The target was a prefoldin subunit from an alga of the Closterium peracerosum-strigosum-littorale complex, possibly just one domain of the protein.

Target sequence: MATEATREAFVELQGRLLETDGKLKQVVGQEQACQVDIFTAKTTLDELQELPAETNVYQSIGEFVLQPLGDAKAWEEGKIKEAEATIASLQGSKKYLEKQMREVQSNFKELMEQLPASIPGITQAINGSASST

The site was largely helical, with a neighbouring strand and loop, and mixed hydrophobic, polar and acidic side chains. The binder was a 120-residue nanobody, with three variable loops (CDR1 to CDR3) on a framework.

Starting binder: EVQLVESGGGLVQAGGSLRLSCAASGFTISAYIITWYRQAPGKEREWVAAINSRGNTPYADSVKGRFTISRDNSKNTVYLQMNSLKPEDTAVYYCNVKLIGLFSPPLDYWGQGTQVTVSS

This is the structural model for those sequences.
């Protein structure tokens, strides 16, 4: 009877661990996608700098559109700026989620010390959260 | 026809090494971004590493320091040297090219993949 409250707390912490881990992985994945976008845009800008100023080039802006070189460069620069702003926002979310993960993991460790008869697999879930970096 | 053929996958023990190859035909790899992705069972496809026309080579944080992407232009082939392999590196590895179309619409091509299995 006294362990029912402890068991309920354990189930809640497991739920929070899984939820927070899932959110953290999603944020890390979104950040990675933004980094790839920046790399691609910078590569495109490098290629555009080799062209004469009067050149028209295809640009993917929803559809493939022929544009003056200056407009194409401005669009790629805008994509970089937007992705950098998104990364900054994601890094804030990541920091918050990492703090929540540490708190949940700490609470798990305290609860596990009360129940040494072990719950298999929980330790692996806690240790697995660091792979998101 | 544009083709990408991955090879070099296999079964390896944790801590081991493998070198993947992405042999390209129908285009010159040195002019484009060649990217390695991987997909583990039940997971989304994950970006791993890329190499561009200037030789810049960004890596995913999960593989930095362990994986090296390189290119041999004479063989029109991109490589992924994978060291210090971990069970979580187990996946099908795909190479990808985006034909960035400064003078034509861009195209996106994928290889068929090569299986990498890292046993614990």
């Amino acid at each position: 009877m006294a362990t029912e409250a402890t068991r309920e707390a354990f189930v809640e912490l497991q739920g929070r661990l899984l939820e927070t881990d899932g959110k953290l992985k999603q944020v890390v994945g979104q950040e990675q996608a933004c980094q790839v976008d920046i790399f691609t845009a910078k590569t495109t800008l490098d290629e555009l700098q080799e062209l004469p100023a009067e050149t028209n080039v295809y640009q993917s802006i929803g559809e493939f559109v022929l544009q003056p070189l200056g407009d194409a460069k401005a669009w790629e620069e805008g994509k970089i700026k937007e992705a950098e702003a998104t990364i900054a926002s994601l890094q804030g979310s990541k920091k918050y989620l990492e703090k929540q993960m540490r708190e949940v993991q700490s609470n798990f460790k305290e609860l596990m010390e009360q129940l040494p008869a072990s719950i298999p697999g929980i330790t692996q879930a806690i240790n697995g959260s660091a792979s998101s970096t | 026809e544009v083709q990408l053929v991955e090879s070099g996958g296999g079964l390896v023990q944790a801590g081991g090494s493998l070198r993947l190859s992405c042999a390209a035909s129908g285009f010159t790899i040195s002019a484009y971004i060649i990217t390695w992705y991987r997909q583990a069972p039940g997971k989304e496809r994950e970006w791993v590493a890329a190499i561009n026309s200037r030789g810049n080579t960004p890596y995913a944080d999960s593989v930095k320091g362990r994986f090296t992407i390189s290119r041999d232009n004479s063989k029109n082939t991109v490589y992924l040297q994978m060291n210090s392999l971990k069970p979580e590196d187990t996946a099908v590895y795909y190479c990808n090219v985006k034909l960035i179309g400064l003078f034509s619409p861009p195209l996106d091509y994928w290889g068929q993949g090569t299986q990498v299995t890292v046993s614990s």

Residues are numbered sequentially along each chain, not by an antibody scheme. Every structure and effect on binding here was computed, not measured. The starting sequence, which had no reliably modelled position on the target, served as the first working design.

## Trial 1: Positions 58, 102 and 105

Think of Pro58Val in CDR2, with Leu102Glu and Pro105Ala in CDR3, as a predicted downgrade to binding. Two rigid prolines went and a hydrophobic side chain became acidic. Neither design docked convincingly, so contacts offered no explanation.

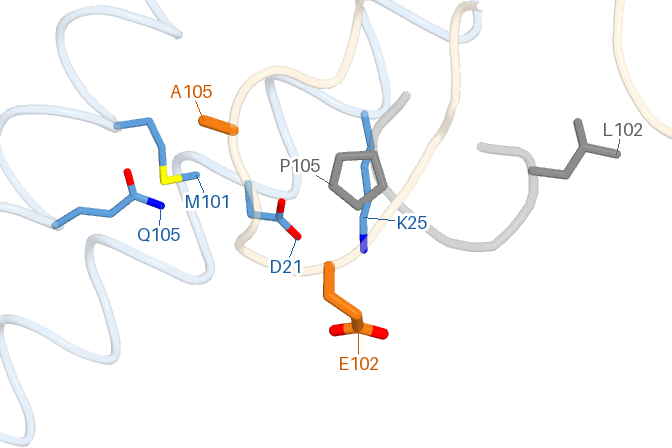
Leu102Glu and Pro105Ala near target Asp21, Lys25, Met101 and Gln105, with the old binder overlaid on the new pose (old side chains gray, new orange, target blue). In every panel, a dashed line is a polar contact in that particular model; the text goes by what most predictions agree on, which may be fewer bonds.

## Trial 2: Positions 101 and 104

With Gly101Asn and Ser104Ala in CDR3, the binder's hold was predicted to loosen. The pair traded a flexible glycine for an amide and removed a hydroxyl, but the placement remained too uncertain to interpret.

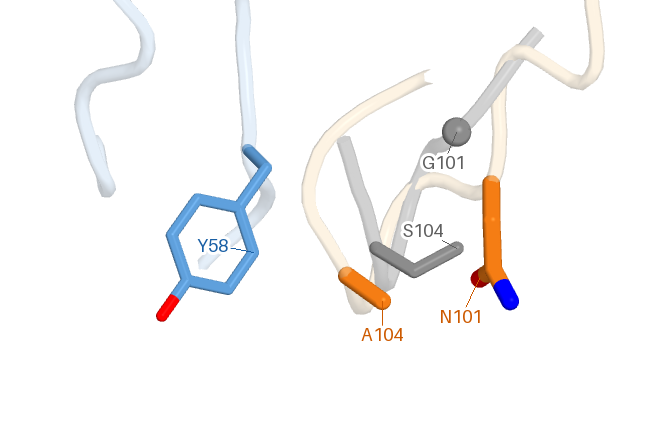
Gly101Asn and Ser104Ala with target Tyr58.

## Trial 3: Position 101

Gly101Leu made for a worse predicted binder, again without a dependable pose. Both replacements of this glycine had now accompanied a decline, so CDR3 may have needed its flexibility or small size. The starting sequence remained the working design.

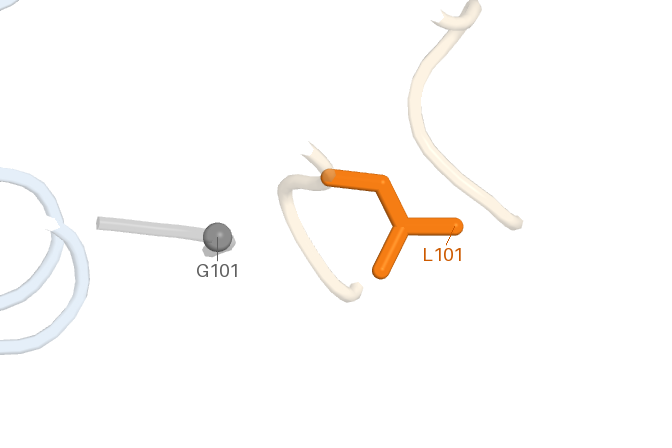
Gly101Leu, with the old binder overlaid on the new pose and no target residue close enough to draw.

## Trial 4: Position 58

With Pro58Met, the complex was expected to form more readily. A credible pose emerged, with the methionine lying against the target's Gln35, Val36 and Phe39. Its long, flexible, nonpolar side chain plausibly reached a hydrophobic patch that proline could not. This became the working design.

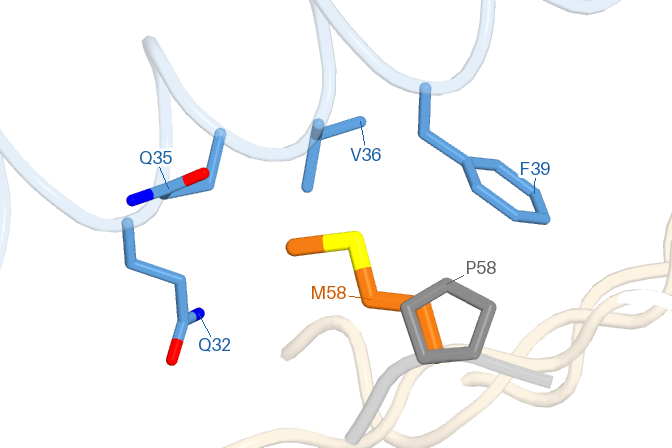
Pro58Met with target Gln32, Gln35, Val36 and Phe39.

## Trial 5: Positions 50 and 53

Ala50Asn and Ser53Asp in CDR2 amounted to a predicted downgrade. Ala50 had rested on the target's Phe39, and Ser53 had hydrogen-bonded to its Glu47. The binder now sat differently, with Asn50 bonding to Glu47 and Asp53 close to the target's like-charged Asp37. Lost packing or charge repulsion could each have contributed.

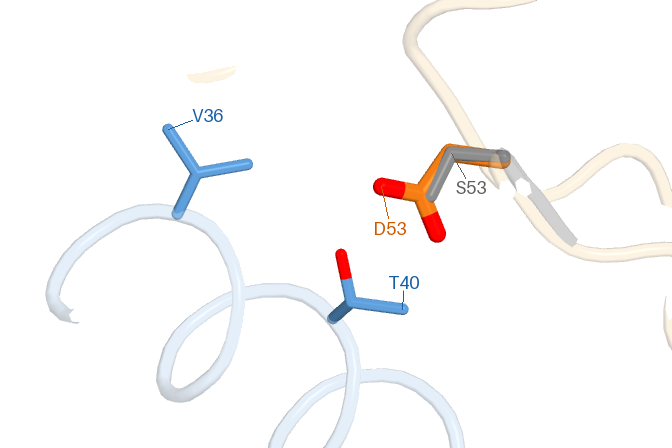
Ser53Asp with target Val36 and Thr40, the old binder overlaid on the new pose.

## Trial 6: Positions 53, 56 and 106

Provided Ser53Asn, Asn56Thr and Pro106Ser were all present, the modelled hold tightened. Asn53 kept the hydrogen bond to the target's Glu47, Thr56 only grazed Phe39 as its predecessor had, and Ser106 gave up proline's contact with Phe64.

The gains lay at the binder's framework Trp47, which formed two hydrogen bonds involving backbone atoms with the target's Gln32 and packed against Gln35 as Met58 left it. This suggested better seating, though no single substitution could take the credit. All three were carried forward.

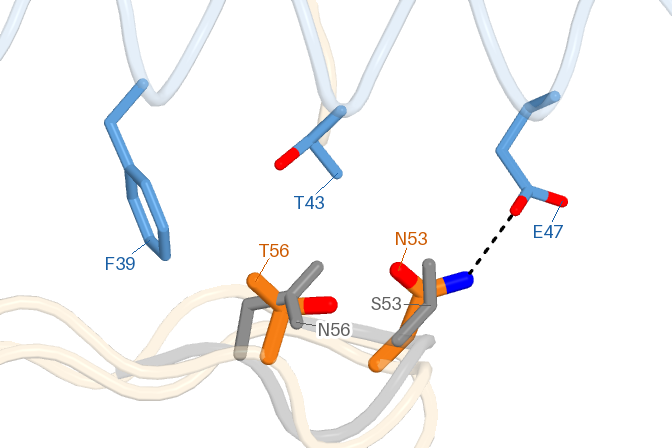
Ser53Asn and Asn56Thr with target Phe39, Thr43 and Glu47.

## Trial 7: Positions 53, 58 and 104

Asn53Ser, Met58Pro and Ser104Gly made for a far worse predicted binder, with no trustworthy pose. Asn53 had bonded to the target's Glu47, Met58 had covered Val36 and Phe39, and Ser104 had skimmed Phe64. Serine at 53 had been compatible with docking in trial 4, making the restored proline a likelier cause, though Gly104 could have contributed.

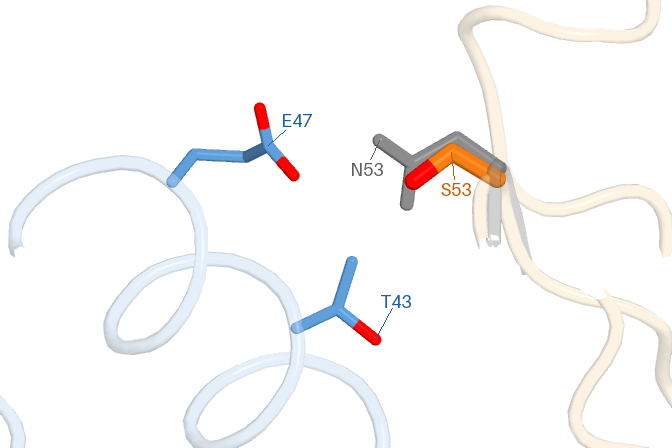
Asn53Ser with target Thr43 and Glu47, the variant overlaid on the earlier design's pose.

## Trial 8: Positions 103 and 104

After Phe103Val and Ser104Gly, the complex was expected to form much less readily. Both CDR3 positions had only brushed the target, around Tyr58 and Phe64, yet the neighbouring binder residue Leu102 lost its packing against target Leu48. A smaller side chain beside a flexible glycine may have unsettled the loop, but the contacts hardly explained so large a drop.

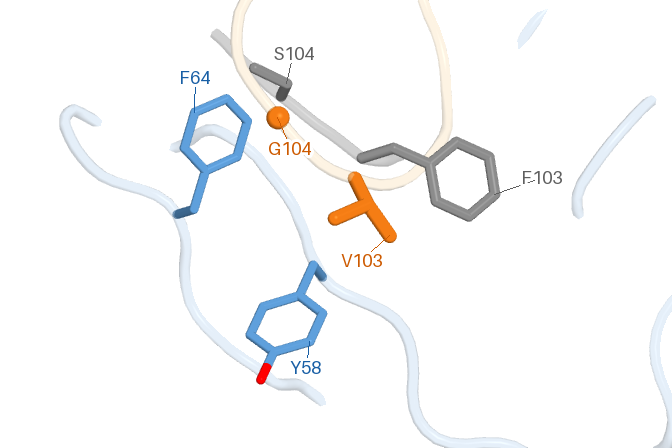
Phe103Val and Ser104Gly with target Tyr58 and Phe64.

## Trial 9: Positions 29 and 102

Think of Ile29Ser with Leu102Tyr as a predicted upgrade. Position 29, in CDR1, made no lasting contact either way. Leu102 had touched the target's Glu47 and Leu48, whereas Tyr102 packed against Thr44, Leu48, Val57, Gln59, Ala72 and Glu76, and hydrogen-bonded to Gln59 and Glu76. The binder's Phe103 also settled onto target Glu47 and Leu48.

Tyrosine offers a broad ring for packing and a hydroxyl for polar partners, a good match for this mixed surface between helices and strand. It probably drove the gain, although it was not tested alone. Both substitutions entered the working design.

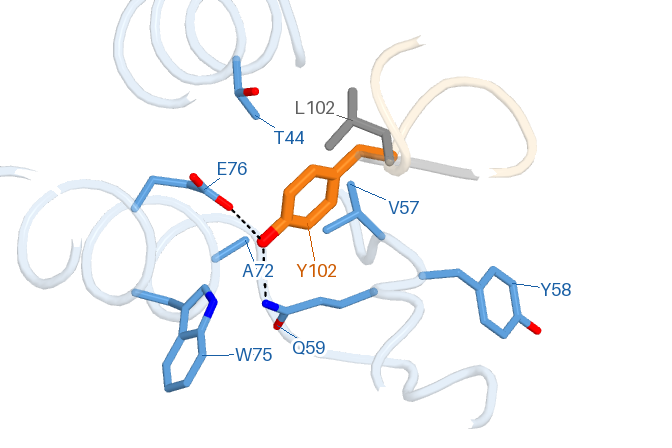
Leu102Tyr with target Thr44, Val57, Tyr58, Gln59, Ala72, Trp75 and Glu76.

## Trial 10: Position 33

With Ile33Tyr in CDR1, the hold was predicted to loosen. Tyrosine kept isoleucine's packing on the target's Phe39, Thr40 and Thr43 and added a hydrogen bond to Thr40. Despite further gains elsewhere, the binder's Asn53 lost its bond to target Glu47, and Trp47 lost its Val36 contact and one bond to Gln32. The bulky ring may have displaced these neighbours.

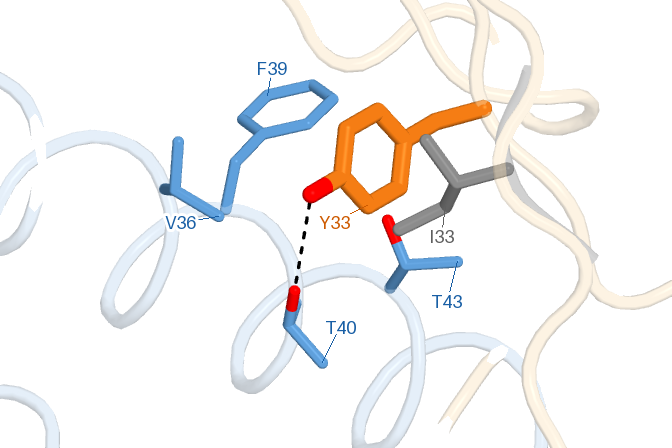
Ile33Tyr with target Val36, Phe39, Thr40 and Thr43.

## Trial 11: Positions 33 and 57

Ile33Gln with Thr57Trp left predicted binding essentially unchanged. Gln33 still packed on the target's Phe39 and Thr40, exchanging contact with Thr43 for a hydrogen bond to Thr40, perhaps an even trade. Trp57 in CDR2, like threonine, scarcely reached Phe39. Neither was kept.

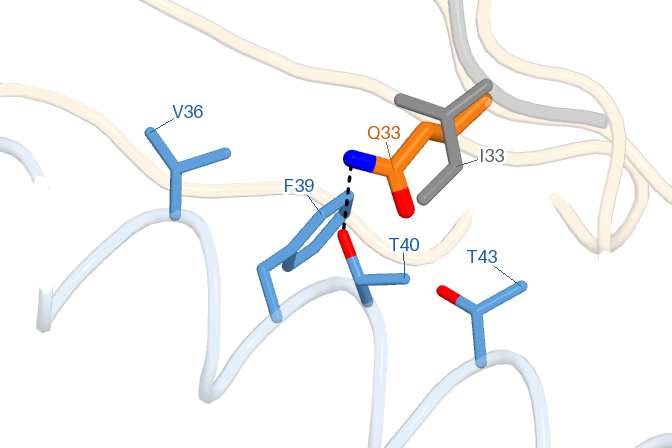
Ile33Gln with target Val36, Phe39, Thr40 and Thr43.

## Trial 12: Position 57

With Thr57Tyr, the complex was expected to form about as readily. This ring also just grazed the target's Phe39, suggesting that position 57 lay too far toward the edge for extra bulk to help. Threonine stayed.

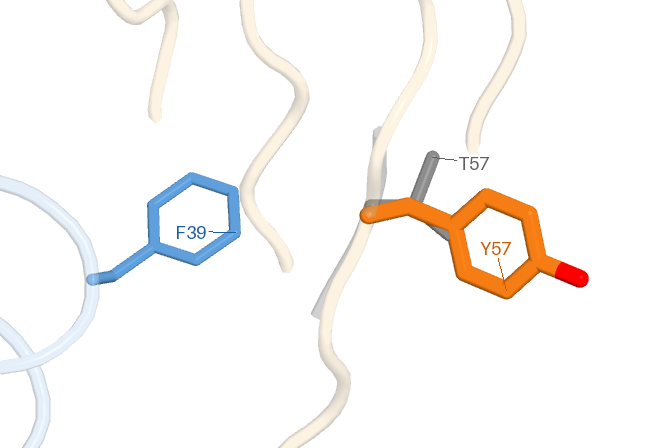
Thr57Tyr with target Phe39.

## Trial 13: Position 50

Ala50Arg was a large predicted downgrade. Arginine extended alanine's contact with the target's Phe39 to Val36, and the binder's Tyr102 gained contacts too. However, Trp47 lost both hydrogen bonds to target Gln32 and its packing on Gln35. A long, charged side chain on a hydrophobic patch probably pried that end of the interface loose. Together with trial 5, this pointed to a small, nonpolar residue here.

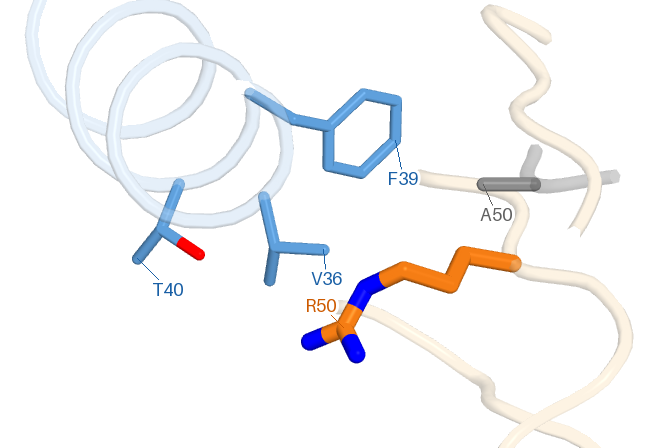
Ala50Arg with target Val36, Phe39 and Thr40.

## Trial 14: Positions 32, 51 and 102

With Tyr32Gly, Ile51Arg and Tyr102Gln, the modelled hold loosened sharply. Binder positions 32 and 51 had made only glancing contacts, with target Thr43 and Phe39 respectively. Gln102 retained none of tyrosine's interactions, and Trp47 lost its bonds to target Gln32. Losing the ring was a likely cause, though the other substitutions may have disturbed the nanobody's own structure.

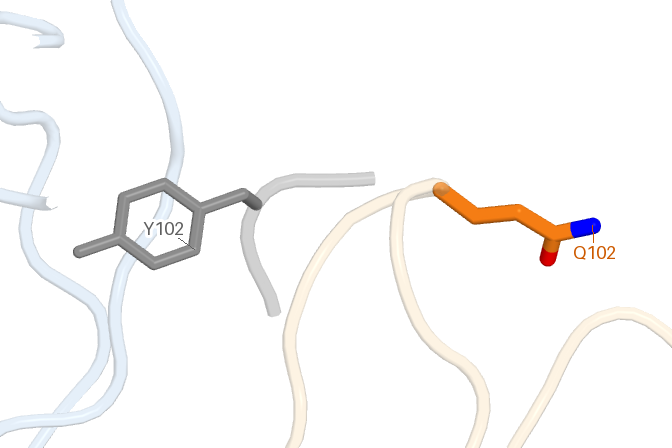
Tyr102Gln, with the old binder overlaid on the new pose and no target residue close enough to draw.

## Trial 15: Position 100

Ile100Gly in CDR3 made for a worse predicted binder. Isoleucine had packed against the target's Thr43 and Thr44, while glycine made no stable contact. The binder's Tyr32 picked up both threonines, but Ile33 lost Thr43, and Tyr102 lost its Ala72 contact and Glu76 bond. Ile100 thus seemed both to cover the helix and to brace CDR3.

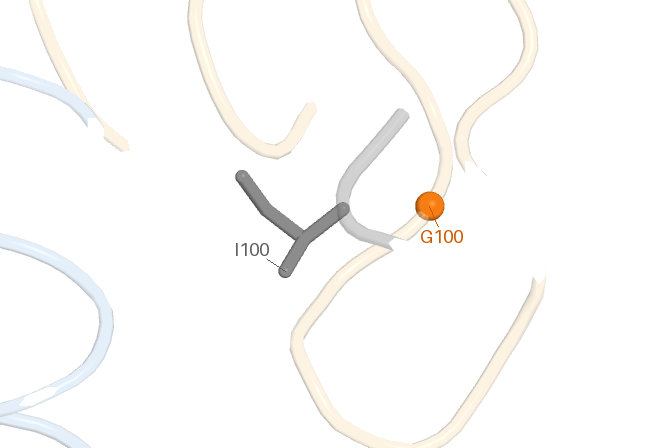
Ile100Gly, with the old binder overlaid on the new pose and no target residue close enough to draw.

## Trial 16: Positions 33, 51 and 102

After Ile33Met, Ile51Thr and Tyr102Gly, the complex was expected to form less readily. Met33 preserved packing on the target's Phe39, Thr40 and Thr43, and Thr51 shed only a marginal contact. Gly102 merely brushed target Tyr58, the pose shifted, and the binder's Trp47 came away from Gln32. The missing tyrosine was the most plausible cause.

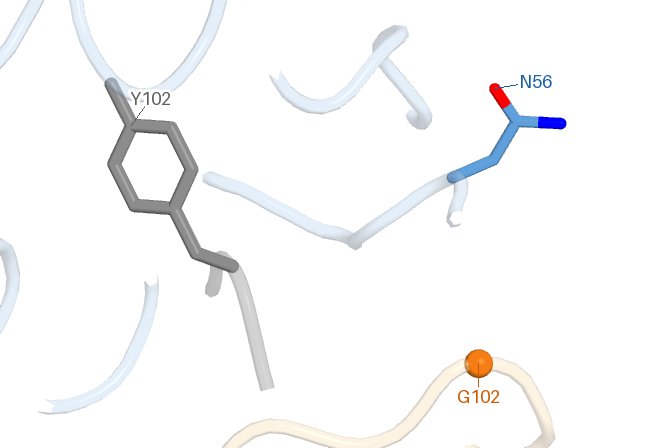
Tyr102Gly with target Asn56, the old binder overlaid on the new pose.

## Trial 17: Positions 52 and 102

Think of Asn52Thr with Tyr102Ser as a predicted downgrade. Thr52 in CDR2 kept asparagine's packing on the target's Phe39 and Thr43 but lost its hydrogen bond to Thr43. Ser102 only skimmed target Leu51 and Val57, and the pose shifted, weakening Trp47's contacts. A hydroxyl without the ring apparently lacked reach, though either substitution could have contributed.

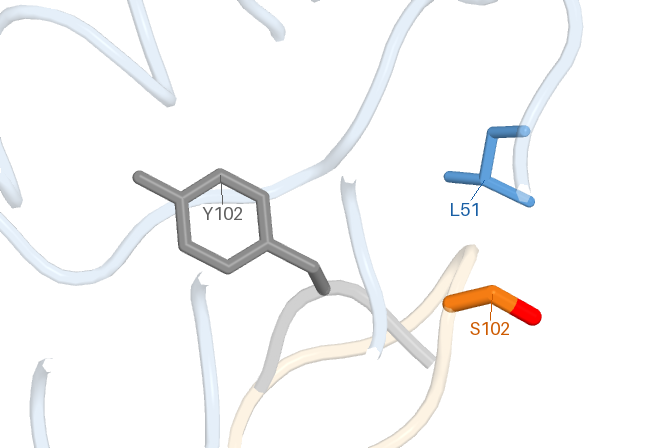
Tyr102Ser with target Leu51, the old binder overlaid on the new pose.

## The resulting design

The best design came from trial 9 and carried Ile29Ser, Ser53Asn, Asn56Thr, Pro58Met, Leu102Tyr and Pro106Ser. Its predicted binding was far better than the start's, with moderate confidence in the modelled interface.

Final binder: EVQLVESGGGLVQAGGSLRLSCAASGFTSSAYIITWYRQAPGKEREWVAAINNRGTTMYADSVKGRFTISRDNSKNTVYLQMNSLKPEDTAVYYCNVKLIGYFSPSLDYWGQGTQVTVSS

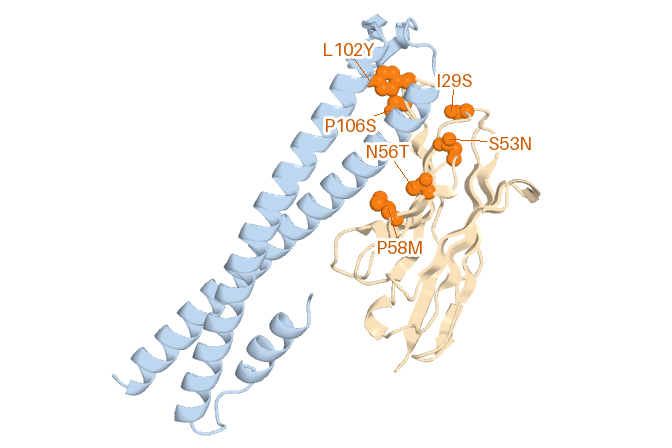
The whole final complex, with the target pale blue, the binder pale orange and side chains that differ from the start as orange spheres.

## What this target wants

The predictions favored nonpolar cover for the target's helix from Val36 to Thr44: a flexible Met58, a small Ala50, and branched Ile33 and Ile100, although glutamine appeared tolerable at 33. At one end, the binder's Trp47 lay against target Gln32, Gln35 and Val36. At the other, its Tyr102 supplied a ring and hydrogen bonds to target Gln59 and Glu76, while Phe103 covered Glu47, Leu48 and Leu51.

Polar contacts completed the modelled interface. The binder's Asn52 bonded to target Thr43 and Asn53 to Glu47, while Arg54, which was never varied, formed salt bridges with Glu47 and Glu50.

The predictions argued against proline at 58, arginine at 50, tyrosine at 33 and glycine at 100. Less directly, they disfavored an acid at 53 and smaller side chains at 102 through 104. Rings at 57 brought nothing, and new contacts tended not to pay when they came at the expense of those around Trp47 or Tyr102.